Improving a Minibinder Against a Lokiarchaeota DUF3782 Protein

The target is a DUF3782 domain-containing protein from Candidatus Lokiarchaeota archaeon: MKLGFEEAKRERDALKAYLATTSTRSGFNLEKLVLNVLKNELIQENIDRSKISQINLIDKEGDVYFKNYSTDIDVLFQDGKTILMEIKATADNRDIYDLLRKAKLYELQMGVKPDKLILACLEINRTNFKQAIKQDVNLIAGQIT

The starting minibinder has 73 residues: DLEDAFDRVYAQIGGIDPDDRRRARRVALRIAAAIRRRRPGRSRRFRRGARDFVISIYRVVLKLFRLLREARR

Modelled complex:
Amino acid sequence: MKLGFEEAKRERDALKAYLATTSTRSGFNLEKLVLNVLKNELIQENIDRSKISQINLIDKEGDVYFKNYSTDIDVLFQDGKTILMEIKATADNRDIYDLLRKAKLYELQMGVKPDKLILACLEINRTNFKQAIKQDVNLIAGQIT
Amino acid sequence: DLEDAFDRVYAQIGGIDPDDRRRARRVALRIAAAIRRRRPGRSRRFRRGARDFVISIYRVVLKLFRLLREARR
């Protein structure tokens, strides 16, 4: 009987989509909520808040994206090591490559190669999960579908 | 219930510092509370979806805390 299993999956997908849509319209962003809660917990571990930030990047010369393209990185952690992290509800191959491109742009602008790249997501399908492993991206997933 | 699911996830991942277990639980429950405040009086279907979402958050946070501890060593 497939209906019960597929119905439960549809309900999870609908909730995620609904929260994302509602968050955008009301100024509530689930990804930002998760990020802010994580930042607070990291501070409670005695990590200096000045070492955790969101950073904006501009591809002035078009080396990675195109000239004057503006982007950001959800979490920059710097405490002896440089860690770049992106948080997504559902991740796929595009998110993996985007993180790699952001890491390259960061290196070009800051003169420092990140020590670790983290893509944290609630879910990712099995095919995309396997690709992340091959791309030297530290993937943290809640569920592999 | 939710705590049983958290226990299963914790056992499944392995290698989690007890302090991070507690912190990850706190993170997940804060997010659960935020969802409840925004969506009172909701169906059983919505509540099941929200529970699965919170469990996924708990899993992600546990793995993240472990990875960050490894990176700091």

The site is largely hydrophobic. The target's helices supply Leu15, Tyr18, Leu19, Val34, Val37, Leu38 and Leu42, its strands add Phe77, Met85, Ala120 and Ile140, and a loop carries Leu122. Its charged residues include Glu11, Arg12 and Glu41. The binder meets this surface mainly through helices 2 and 3. All structures and outcomes here are computed predictions, not laboratory measurements.

1. D20Y and R38K, both in helix 2, leave predicted affinity about the same. Tyr20 rests against target Glu45, where Asp20 had brought two negative charges together. Lys38 keeps its positive charge and trades a faint contact with target Ser26 for one with Phe28. Removing the repulsion brings no net gain in this pairing, and the starting design remains the running best.

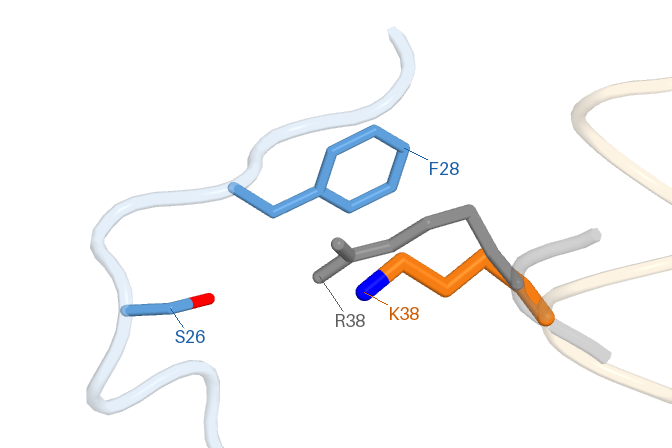
R38K near target Ser26 and Phe28, with the old side chain gray, the new one orange and target residues blue. Here and below, any dashes link polar atoms that lie close in one sampled model; the text goes by what most predictions agree on, which may be fewer bonds.

2. With I35V in helix 2 and L64Q in helix 3, predicted affinity is far lower, and the binder cannot be placed reliably. Binder Ile35 had no consistent contact, whereas Leu64 lay among target Leu38, Met85, Ile118 and Ile140. A polar amide in that hydrophobic patch is the likelier cause, since burying it costs hydrogen bonds to water. Neither change is kept.

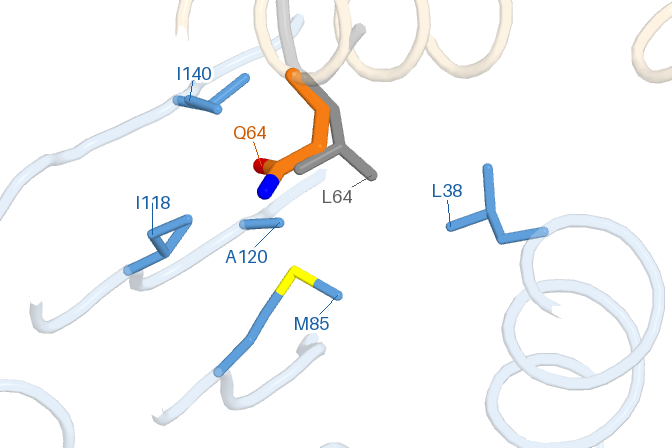
L64Q laid onto the earlier design's pose, among target Leu38, Met85, Ile118, Ala120 and Ile140.

3. S56D and L64I, in helix 3, give higher predicted affinity. Ser56 only grazed the target, but Asp56 lies against target Gly142 and hydrogen-bonds to Gln143. Ile64 stays hydrophobic, though in this model it retains only Met85 of leucine's target partners. The new hydrogen bond may help, but the two effects cannot be separated. This design becomes the running best.

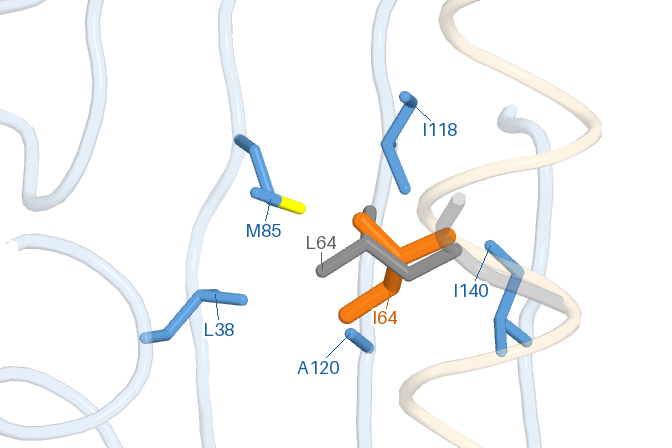
L64I among target Leu38, Met85, Ile118, Ala120 and Ile140.

4. V61M alone raises predicted affinity and is carried forward. From helix 3, the short valine scarcely reached target Leu38, while methionine meets target Val34 and Val37. A longer, flexible nonpolar side chain probably fills the gap to this target helix better, even though some packing elsewhere is lost.

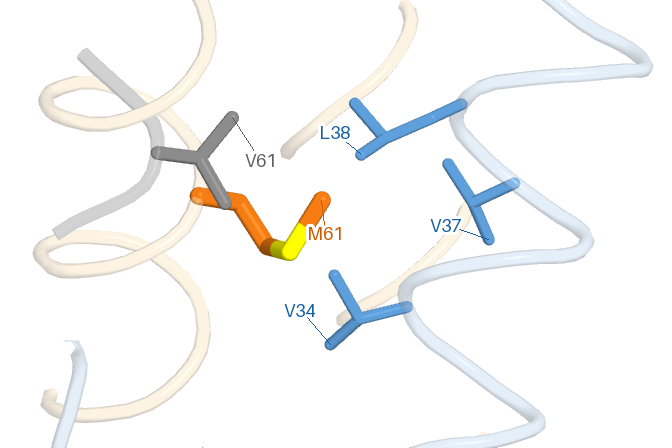
V61M beside target Val34, Val37 and Leu38.

5. A50V, R59T and M61Y, all in helix 3, lower predicted affinity. Val50 sits more firmly against target Leu15, but Thr59 loses arginine's hydrogen bond to the backbone of target Gly142. Tyr61 touches target Val34 and hydrogen-bonds to its backbone, while giving up Val37. Either the lost bond or the rigid ring could outweigh the gains, and the running best stands.

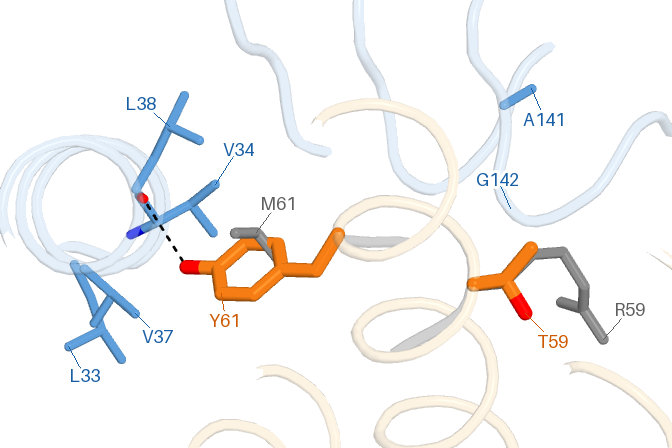
M61Y and R59T with target Val34, Val37, Ala141, Gly142 and nearby residues.

6. For F53Y, in helix 3, predicted affinity is higher. The ring stays against target Leu15 and Leu122 and exchanges Leu19 for Val34. Elsewhere, binder Arg30, Ile35 and Arg45 gain contacts with target Val37, Leu30 and Ala14, respectively. The added hydroxyl shows no hydrogen bond to the target, so the benefit may come from a shift in how the helices sit. Tyr53 joins the running best.

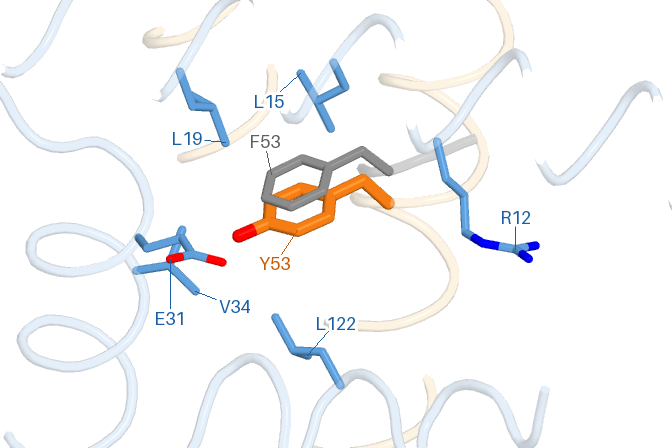
F53Y among target Arg12, Leu15, Leu19, Glu31, Val34 and Leu122.

7. The helix 3 pair R48M and I64A yields lower predicted affinity and is dropped. Met48 still touches target Glu11 but cannot form arginine's salt bridge. Ile64 by now contacts target Leu42, Met85, Ala120 and Ile140, of which alanine reaches only Leu42. Both the lost charge pair and the underfilled patch are plausible costs.

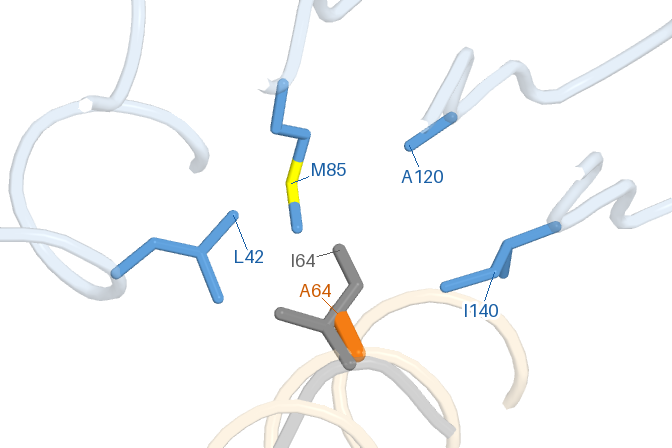
I64A facing target Leu42, Met85, Ala120 and Ile140.

8. When D52K, I64F and F65D enter helix 3 together, predicted affinity is far lower. No dependable complex emerges, so only the old contacts offer clues. Lys52 should relieve the repulsion between Asp52 and target Glu11. However, Phe64 may crowd the space isoleucine filled, and Asp65 puts a charge where a ring lay against target Leu42. All three changes are discarded.

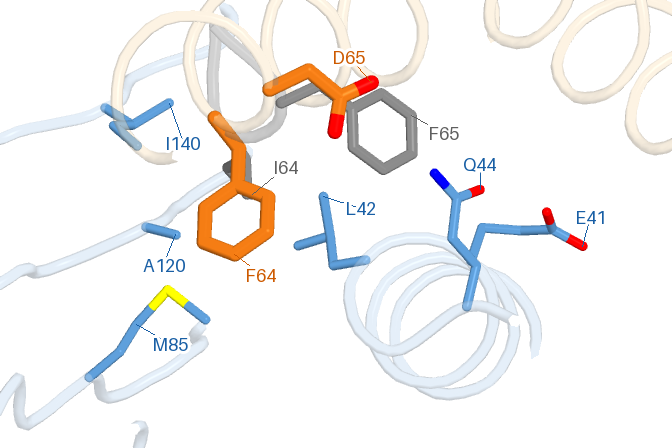
I64F and F65D with target Glu41, Leu42, Gln44, Met85, Ala120 and Ile140.

9. R42I and D56L make little difference to predicted affinity. In the binder's loop, Ile42 loosens arginine's contact with target Tyr18. Leu56 gives up the hydrogen bond to target Gln143 but lies against Arg12, Leu122 and Gly142. New packing may compensate for that bond, which appears dispensable. The running best is unchanged.

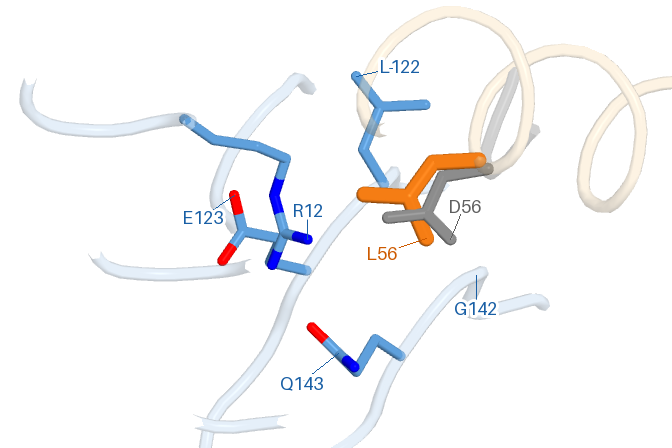
D56L near target Arg12, Leu122, Glu123, Gly142 and Gln143.

10. After R42Q and L68G, predicted affinity is far lower, and the binder's placement becomes uncertain. Binder Arg42 had rested on target Tyr18, and Leu68 on target Phe77. Glycine removes the latter contact and may destabilize helix 3. Because position 42 accepted isoleucine in design 9, Gly68 is the stronger suspect. Neither change survives.

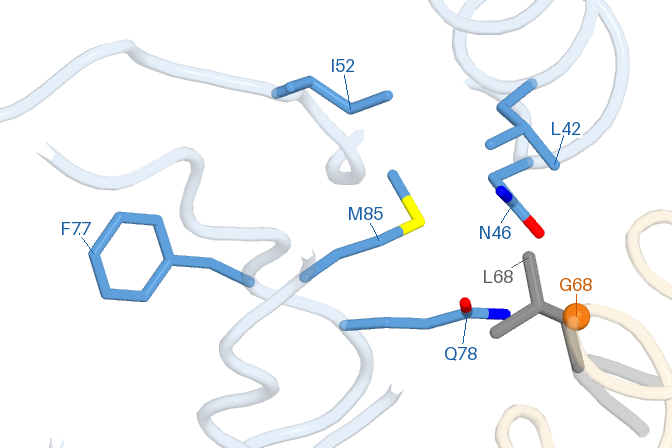
L68G with target Leu42, Phe77, Met85 and nearby residues.

11. R38W and R72L also give lower predicted affinity. Binder Arg38 lay against target Phe28, whereas the bulky tryptophan merely brushes target Tyr18. In the binder's tail, Leu72 keeps target Phe77 but loses Asp79, an acidic neighbor better suited to arginine. Either loss may matter, and both arginines stay.

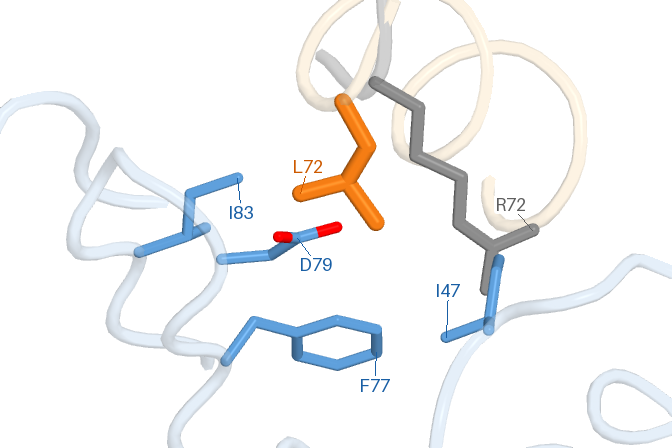
R72L near target Ile47, Phe77, Asp79 and Ile83, with the old binder laid onto the new pose.

12. F46L and D52S, in helix 3, raise predicted affinity. Leu46 keeps target Tyr18 and exchanges Leu15 for Ala14, while binder Ile35 picks up target Leu15. Ser52 removes a negative charge near target Glu11 and hydrogen-bonds to target Arg12. Replacing repulsion with a bond is a reasonable explanation, though the repacking may share the credit. Both changes are carried forward.

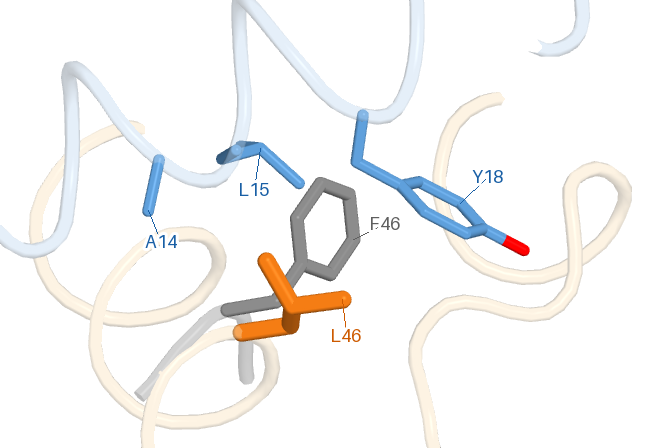
F46L beside target Ala14, Leu15 and Tyr18.

13. With R38H, predicted affinity holds about level. Histidine preserves the contacts with target Leu19 and Phe28 and adds Thr22. The hydrogen bond to target Tyr18 also persists, as it comes from the binder's backbone. The two side chains seem to do much the same job, and the running best keeps Arg38.

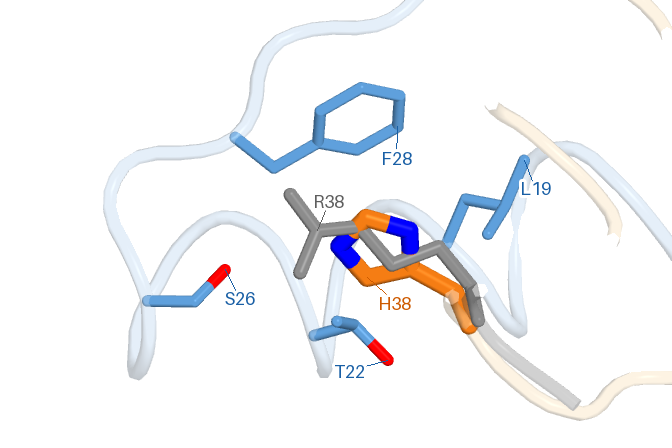
R38H near target Leu19, Thr22, Ser26 and Phe28.

14. M61L leaves predicted affinity essentially unchanged. Binder Met61 now lies against target Leu38, Glu41 and Leu42, and leucine retains only Leu38, while binder Arg59 regains its bond to the backbone of target Gly142. Together with design 4, this suggests that an aliphatic side chain longer than valine is sufficient here. Met61 stays.

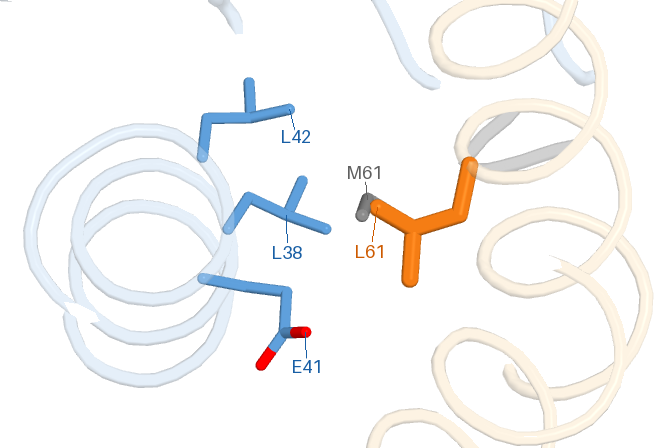
M61L beside target Leu38, Glu41 and Leu42.

15. A50L and F65L, in helix 3, produce higher predicted affinity and a new running best. The local contacts do not explain it: Leu50 engages target Leu15 less than alanine did, and Leu65 has only a marginal hold on target Leu42. The benefit may be indirect, since binder Ala34, Ile35 and Tyr53 gain contacts with target Leu33, Leu19 and Leu15, respectively.

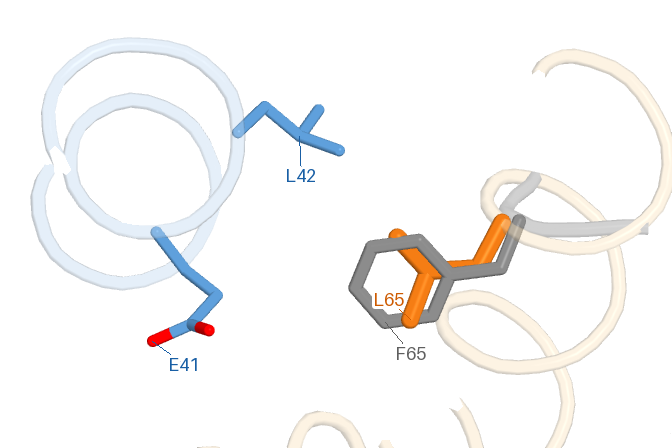
F65L beside target Glu41 and Leu42.

16. With R26V, I57V and R73Q, predicted affinity is higher, and all three are kept. In helix 2, Val26 gives up a salt bridge to target Glu41. In helix 3, Val57 keeps target Leu122 but loses Val34. Terminal Gln73 meets target Gly80, where arginine had no stable partner. These contacts, mostly losses, do not readily account for the gain.

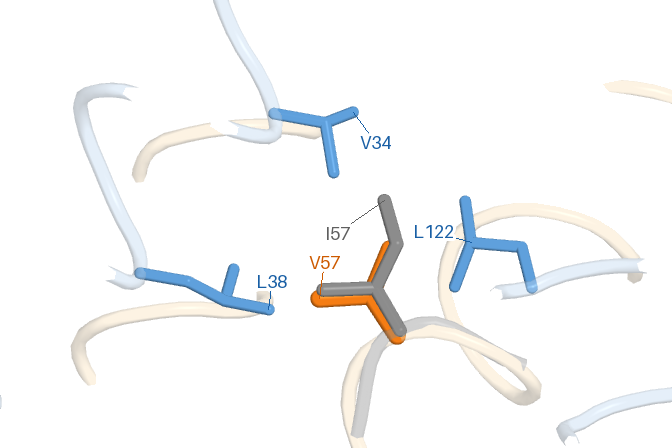
I57V among target Val34, Leu38 and Leu122.

Design 16 is the best overall, with a confidently modelled interface and far higher predicted affinity than the start: DLEDAFDRVYAQIGGIDPDDRRRARVVALRIAAAIRRRRPGRSRRLRRGLRSYVIDVYRVMLKILRLLREARQ

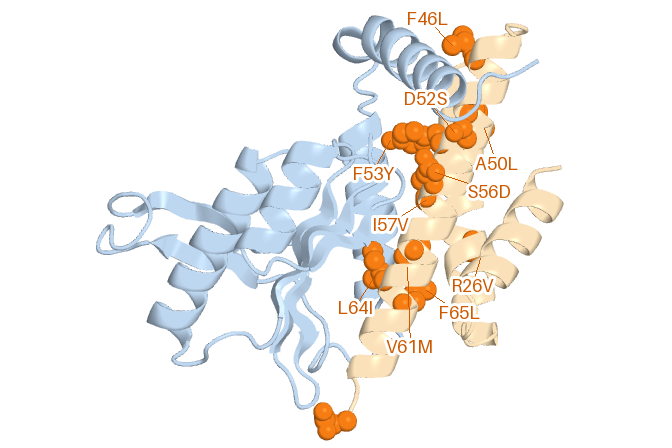
The final complex, with the target pale blue, the binder pale orange and side chains that differ from the start as orange spheres.

The predictions favor a binder that presents a continuous hydrophobic face. On helix 3, this means tyrosine at 53 against target Leu15, Val34 and Leu122, methionine or leucine at 61, a medium aliphatic side chain such as isoleucine at 64 against target Met85 and Ile140, and leucine at 68 against target Phe77. On helix 2, binder Val27, Ile31 and Ile35 cover the target's helices.

Around that face, the favored designs place Arg48 by target Glu11, Ser52 by target Arg12, arginine or histidine at 38 by target Phe28, and Arg72 by target Asp79. Binder position 56 accepts aspartate or leucine. The choices to avoid are polar, tiny or aromatic residues at 64, a negative charge at 65 and glycine at 68, although each of these warnings is inferred from a design with more than one change.